# Designing a minibinder against a Mesorhizobium DUF982 protein

The target is a DUF982 domain-containing protein from Mesorhizobium.

Target sequence: MKSLSFLAPVVVKVDGIVEEVGSVADARQFLRRWPTGRRGPVFGCAFKSCNAAFSGQLSAEQARQAFASFARISGILVRSREMPARSNGIQPENRTWK

Starting binder: SSEVEVIQLSEPEARRLLRRFENGEVYRVDDEIWVILRGDLVAVFDAEDAVLFIEDKRRNRLYVVQLSPRFARRIRRFIEELQ

Backbone model:
């Protein structure tokens, strides 16, 4: 069985629900569930990229890149390094231990 | 069911293809991602991941190029000239 796993998952959040997209298969299924009326101009690029990875024309990492770009453009990408300690990190800093 | 034609581009080929986006609509998504629309063509420039995707919807074709830092700077300049 060919490995289509991503080196690192793409984490997305839709309607408060967090999902880790860890493979080309996961990304393709996510895109198939994406509402038709919200399929903007970049949806096709992401969908074609995932399909191309299944056919061996792109690597899994290239498909991950296309999906991550789609997620970021769609405003659903969760980036773990985005948790700014300064603005809302003060609240975690009021804990008695760290 | 329809099979996409995938083309891995060299940087010179990508530079030539980008000319088809002259007078295109540029959308800056954030500091590192731009989308350019021109008819049936869509370009996604992701400077953070150093990749350019171009979809040609009419031909059912996807072009992909991994970007050197020098070429990424050329793409940024091209985008600035469109705005």
């Amino acid at each position: 069985m060919k490995s289509l796993s991503f080196l690192a998952p793409v984490v997305v959040k839709v309607d408060g629900i967090v999902e880790e997209v860890g493979s080309v298969a996961d990304a393709r299924q996510f895109l198939r569930r994406w509402p038709t009326g919200r399929r903007g101009p970049v949806f096709g690029c992401a969908f074609k990229s995932c399909n191309a990875a299944f056919s061996g024309q792109l690597s899994a990492e290239q498909a991950r890149q296309a999906f991550a770009s789609f997620a970021r453009i769609s405003g659903i990408l969760v980036r773990s390094r985005e948790m700014p300690a300064r603005s809302n990190g003060i609240q975690p800093e009021n804990r008695t231990w760290k | 069911s329809s099979e996409v034609e995938v083309i891995q581009l060299s940087e010179p080929e990508a530079r030539r293809l980008l000319r088809r986006f002259e007078n295109g609509e540029v959308y800056r998504v954030d500091d590192e991602i731009w989308v350019i629309l021109r008819g049936d063509l869509v370009a996604v420039f992701d400077a953070e991941d150093a990749v350019l995707f171009i979809e040609d919807k009419r031909r059912n074709r996807l072009y992909v190029v991994q970007l050197s830092p020098r070429f990424a700077r050329r793409i940024r300049r091209f985008i600035e000239e469109l705005q």

All structures and binding effects here are computational predictions, not measurements.

## 1. S2N

Binder Ser2 sits in a loop with no steady hold on the target. The model says S2N leaves the interface intact. Asn2 finds no partner either, and the starting binder remains the parent sequence.

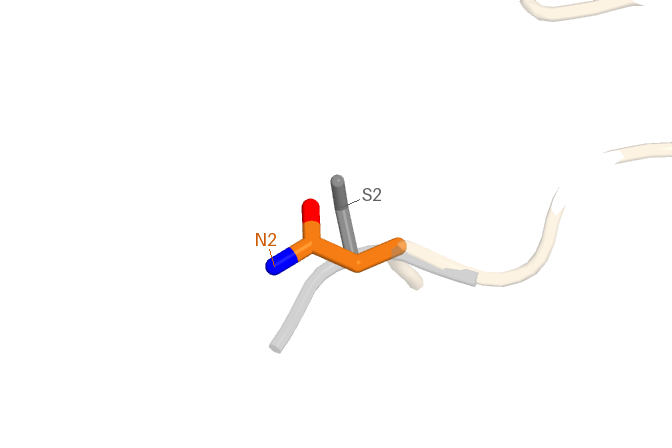
S2N with no target residue nearby; close-ups show old side chains gray, new ones orange and target residues blue. The close-ups each come from a single predicted structure, whose polar contacts are dashed; the discussion ignores those that don't recur across predictions.

## 2. K57F

The binder's loop residue Lys57 grazes target Pro41. Relative to the parent sequence, K57F makes the predicted interaction much weaker. Phe57 rests on that proline, but binder Val4 loses its backbone hydrogen bond to target Gln57. The bulky ring may disturb how the binder sits.

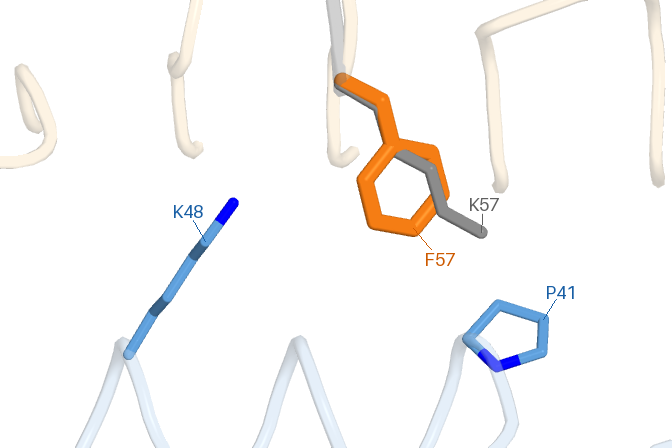
K57F beside target Pro41 and Lys48.

## 3. V6M, Q8W, K57V

On the binder's first strand, Val6 touches target Gln57 and Leu58, and Gln8 hydrogen-bonds to target Gln62. Lys57 skims target Pro41. Owing to these changes, the modelled complex weakens sharply. No reliable binding arrangement emerges, so contacts cannot identify a culprit.

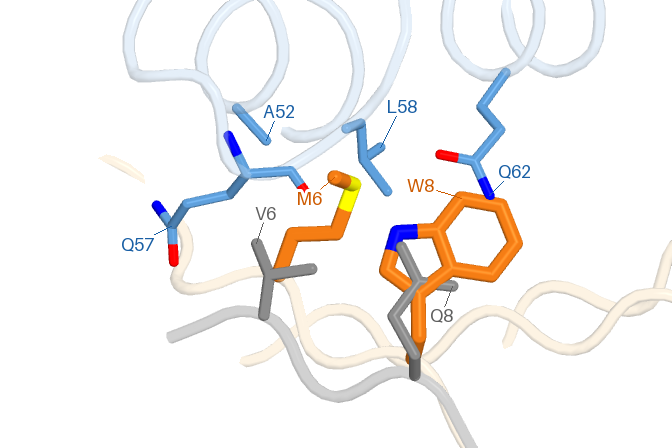
V6M and Q8W overlaid on the parent pose, near target Gln57, Leu58 and Gln62.

## 4. D46L

Asp46, on binder strand 4, hydrogen-bonds to target Ser69. Following D46L, the complex shows improved predicted binding. Leu46 lies against target Gln65, while binder Val44 gains target Cys45 and binder Glu32 pairs with target Arg72. An uncharged side chain is probably easier to bury against this helix. This mutant becomes the parent sequence.

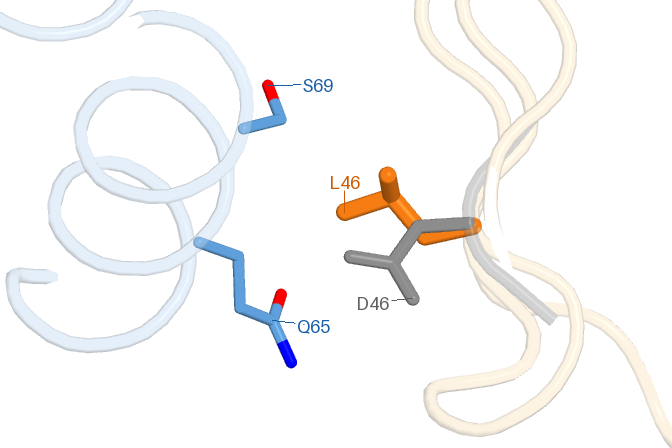
D46L with target Gln65 and Ser69.

## 5. V29S, I33Y, V42W

Across the binder's strands, Val29 touches target Ile73 and Gln91, Ile33 meets target Ser69 and Arg72, and Val42 meets target Pro41. This mutant's predicted affinity comes out far behind the parent's. The binder shifts, Ser29 disengages and Tyr33 takes over target Ile73. Reshaping so much of the sheet's surface may spoil its fit.

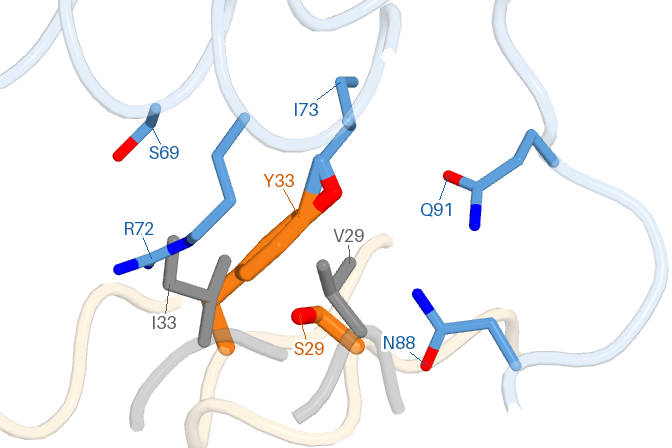
I33Y and V29S near target Ser69, Arg72 and Ile73.

## 6. W34F

Trp34, on binder strand 3, makes no lasting target contact. The model says W34F weakens the interface. Phe34 makes none either, and contacts with the target's C-terminal tail disappear. The larger ring may support the binder's own fold.

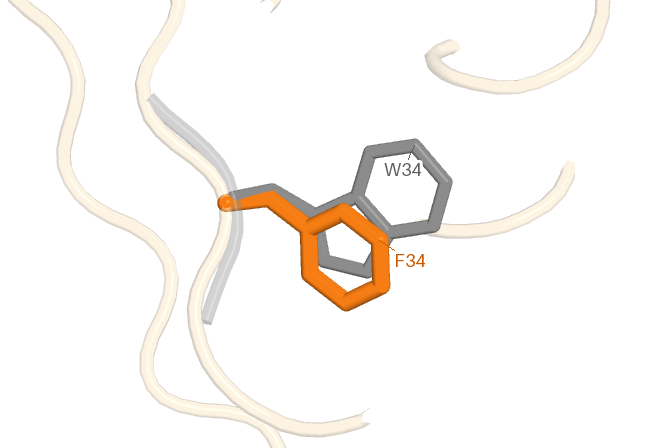
W34F, with no target residue in range.

## 7. V4M, I33S, L46Q

Binder Val4 touches target Lys48, Ile33 meets target Ser69 and Arg72, and Leu46 meets target Gln65. Relative to the parent sequence, these changes make the predicted interaction neither stronger nor weaker. In a shifted pose, Met4 adds target Asn51 and Ala52, Ser33 loses target Ser69, and Gln46 hydrogen-bonds to target Ser69 and Arg72. Gains and losses may cancel, and the parent stays.

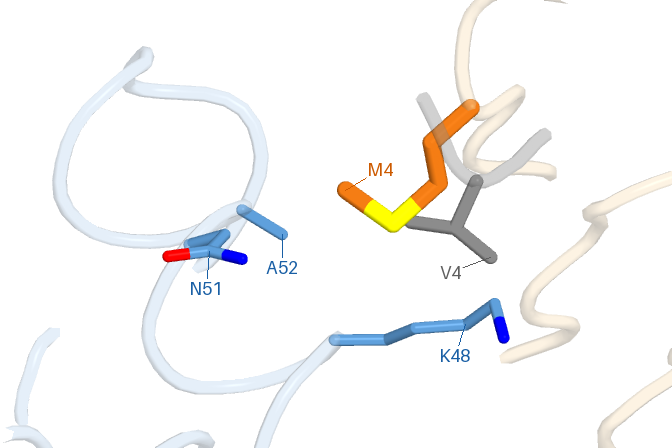
V4M with target Lys48, Asn51 and Ala52.

## 8. D49E

The binder's loop residue Asp49 leans on target Gln65. Following D49E, the complex shows impaired predicted binding. Glu49 keeps that contact, while backbone hydrogen bonds to target Asn88 vanish elsewhere. The local contacts offer no explanation.

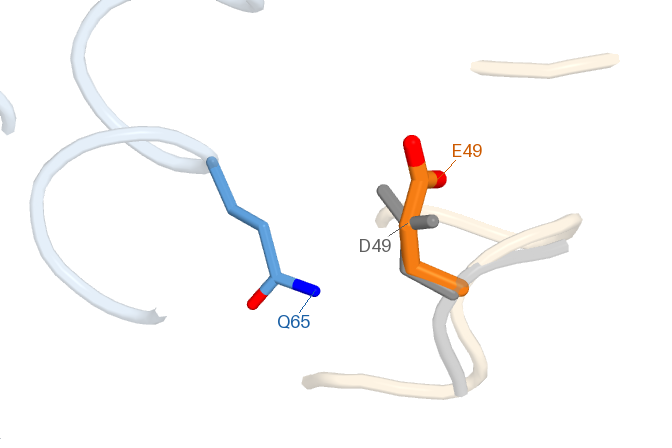
D49E beside target Gln65.

## 9. I33L, F53R, K57L

Phe53, on binder strand 5, sits against target Cys45, Gln62 and Ala66. Ile33 touches target Ser69 and Arg72, while Lys57 is unengaged. Owing to these changes, the modelled complex weakens greatly. Leu33 keeps its partners, but Arg53 loses target Gln62, and binder Leu46 and Asp49 release target Gln65. Charge in a largely nonpolar site is a plausible cause, though it is not isolated.

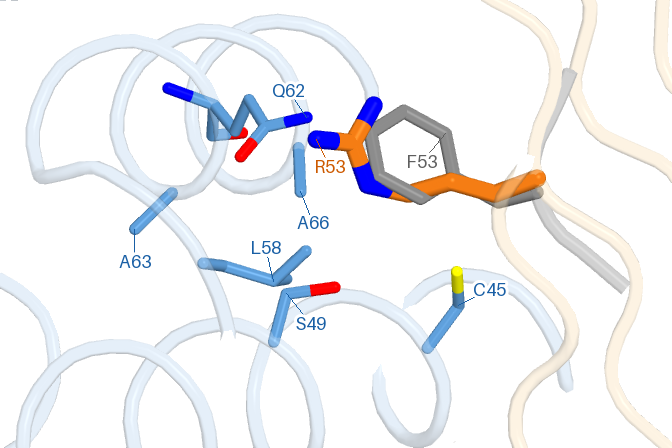
F53R among target Cys45, Gln62 and Ala66.

## 10. K57E

Binder Lys57 has no steady partner in the parent sequence. The predicted affinity of K57E comes out behind. Glu57 is also unengaged, and binder Leu37 loses target Trp97 while the binder's N-terminal segment gains contacts. These mixed effects leave the decline unexplained.

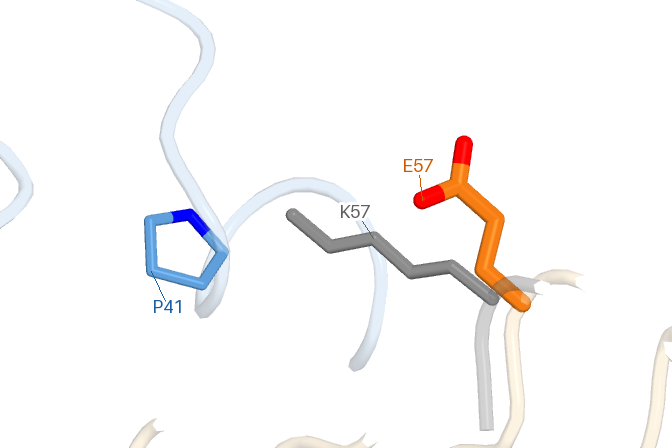
K57E near target Pro41.

## 11. V4I, E32D, D49H

In the binder's loops, Val4 touches target Lys48, Glu32 forms a salt bridge with target Arg72, and Asp49 meets target Gln65. The model says these changes severely weaken the interface. Each replacement keeps its partner, so the contacts do not account for the drop.

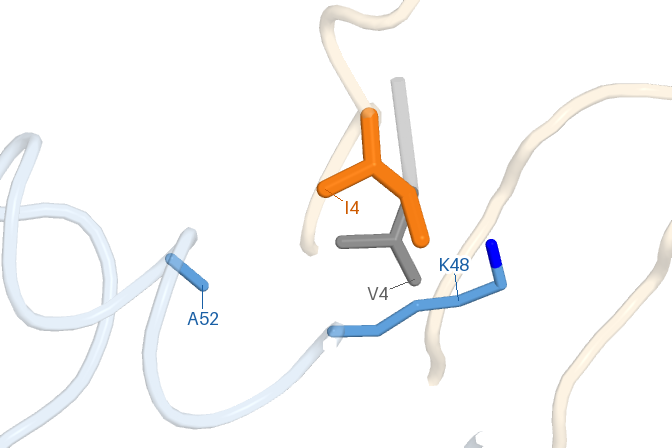
V4I with target Lys48 and Ala52.

## 12. Q8S, D30E, L37G

Binder Gln8 brushes target Gln57 and Leu58, Asp30 pairs with target Arg72, and Leu37 covers target Pro41 and Trp97. Relative to the parent sequence, these changes make the predicted interaction far weaker. The binder moves, Ser8 and Gly37 disengage, and Glu30 loses the salt bridge. Lost nonpolar packing and charge pairing may both contribute.

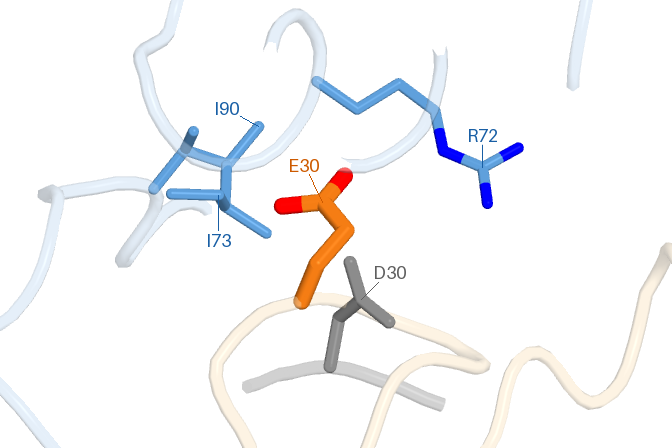
D30E near target Arg72, Ile73 and Ile90.

## 13. E3S, V51D, F53V

Binder Glu3 is unengaged, Val51 grazes target Gln65, and Phe53 contacts target Cys45, Gln62 and Ala66. Owing to these changes, the modelled complex weakens drastically. The binder cannot be placed reliably. Removing the ring while adding a nearby charge could undermine strand 5's nonpolar face.

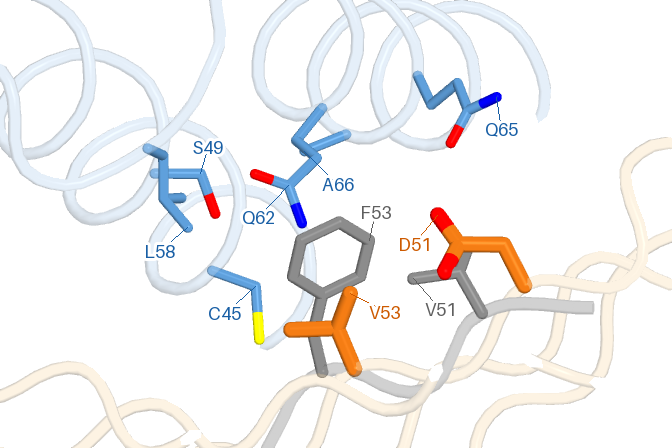
F53V and V51D with target Cys45, Gln62, Gln65 and Ala66.

## 14. Y27V

Tyr27, on binder strand 2, touches target Gln91 and Pro92 and hydrogen-bonds to target Arg95. Following Y27V, predicted binding is essentially unchanged. Val27 gives up these contacts, suggesting that the target's tail contributes little. The change is not kept.

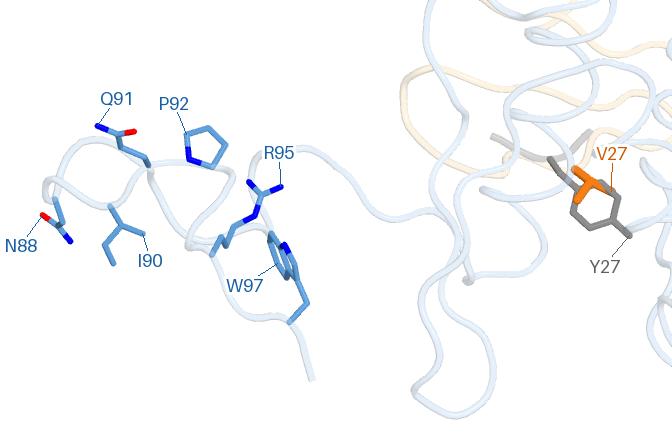
Y27V near target Gln91, Pro92 and Arg95.

## 15. E5K, Q8H, I33L

Binder Glu5 has no steady partner, Gln8 skims target Gln57 and Leu58, and Ile33 touches target Ser69 and Arg72. Set against the parent sequence, this mutant's predicted affinity comes out ahead. His8 hydrogen-bonds to the backbone of target Gln57, a residue that Lys5 brushes and binder Val6 now bonds through its own backbone. Leu33 keeps the same partners. Better anchoring of strand 1 may explain the gain, though no change is isolated. All three enter the parent sequence.

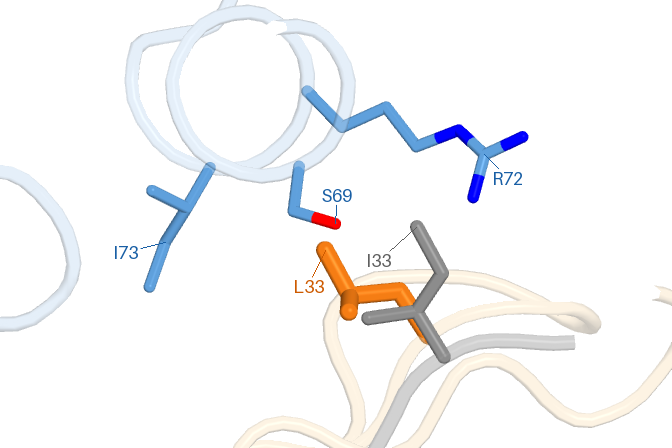
I33L with target Ser69, Arg72 and Ile73.

## 16. F53Y

Binder Phe53 now nestles among target Cys45, Gln62, Gln65 and Ala66. The model says F53Y greatly weakens the interface. Tyr53 hydrogen-bonds to target Gln65 and the Gln62 backbone, but binder Val35 and Val44 lose packing on target Pro41, Ile73 and Val42. Accommodating the hydroxyl apparently costs more than its bonds repay.

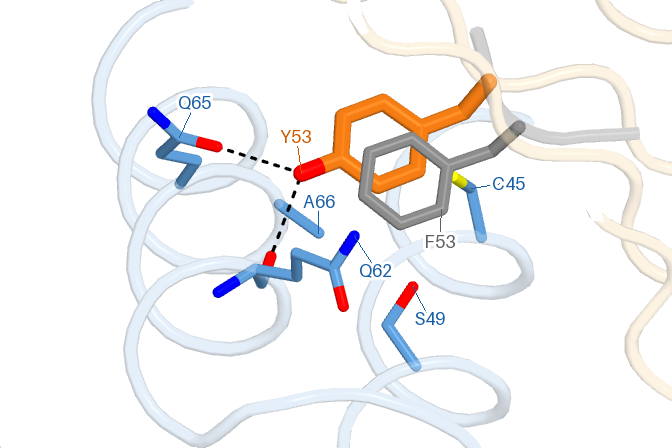
F53Y among target Cys45, Gln62, Gln65 and Ala66.

## 17. E3M

The binder's loop residue Glu3 only just reaches target Ser55. E3M makes the predicted interaction neither stronger nor weaker than the parent's. Met3 has no steady contact, suggesting a peripheral position, and is not kept.

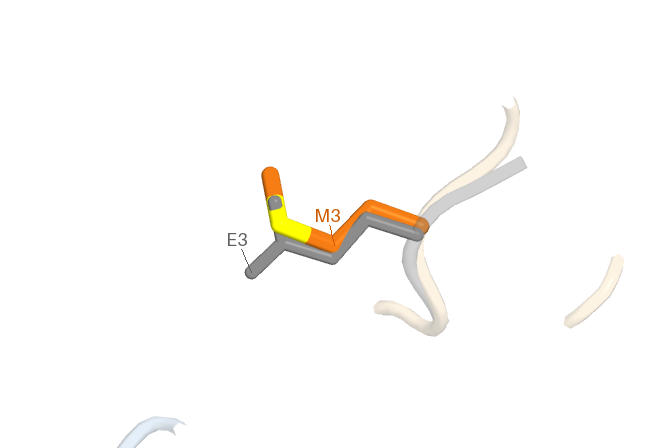
E3M, with no target residue close by.

## 18. E32K, E55Y, K57S

Binder Glu32 pairs with target Arg72 and Arg79. Glu55, on strand 5, touches target Gly44, bonds to the target's Cys45 backbone and pairs with its Lys48. Binder Lys57 is free. With these changes, the modelled complex holds together as before. Lys32 faces like charges, Tyr55 retains only packing, and Ser57 stays free. The salt bridges may be dispensable, or offset by new tail contacts. The parent stays.

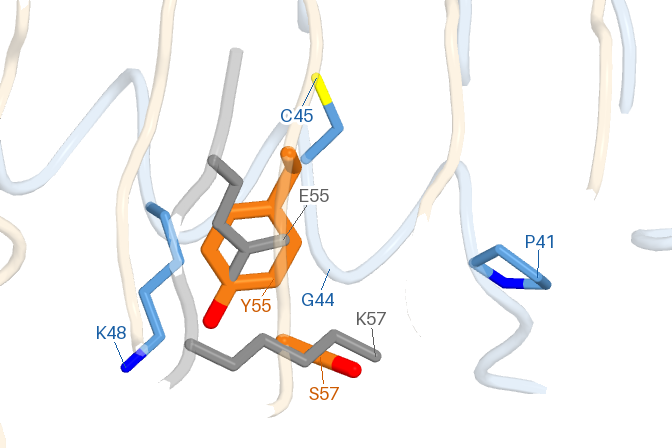
E55Y and K57S with target Pro41, Gly44, Cys45 and Lys48.

## 19. Y27R

In this parent sequence, binder Tyr27 has no stable target contact. The predicted affinity of Y27R comes out even. Arg27 merely grazes target Pro41, probably too lightly to matter, and is not kept.

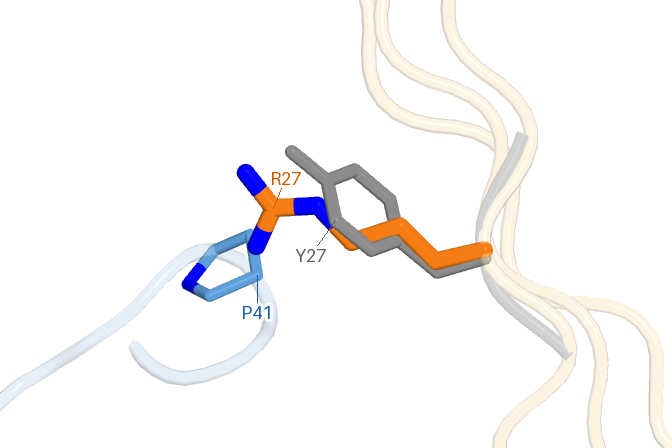
Y27R near target Pro41.

## What this target wants

The best design carries E5K, Q8H, I33L and D46L. Its interface is confidently modelled, and its predicted binding is far better than the starting binder's.

Final sequence: SSEVKVIHLSEPEARRLLRRFENGEVYRVDDELWVILRGDLVAVFLAEDAVLFIEDKRRNRLYVVQLSPRFARRIRRFIEELQ

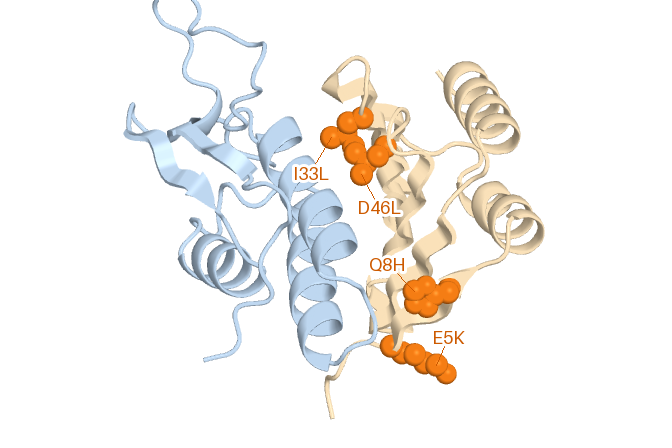
The final complex, with the target pale blue, the binder pale orange and changed side chains as orange spheres.

The predictions favor a largely nonpolar sheet laid across the target's helices. Binder Phe53 is the clearest preference, fitting against target Cys45 and Ala66 where even tyrosine fares badly. Around it, binder Val29, Leu33, Val35, Leu37 and Val44 cover target Pro41, Val42 and the Ser69 to Ile73 stretch. Binder position 46 prefers leucine to aspartate, with glutamine tolerated in one combination.

At the edges, the favored design holds target Gln57 through binder His8 and the backbones of Val4 and Val6. Acidic side chains face target Lys48, Arg72 and Arg79, although binder Glu32 and Glu55 appear replaceable in combination, and contacts with the target's tail seem optional.

The predictions also favor keeping binder Trp34 and Asp49, and avoiding phenylalanine or glutamate at binder position 57. Above all, they argue against trading the sheet's close packing for extra hydrogen bonds.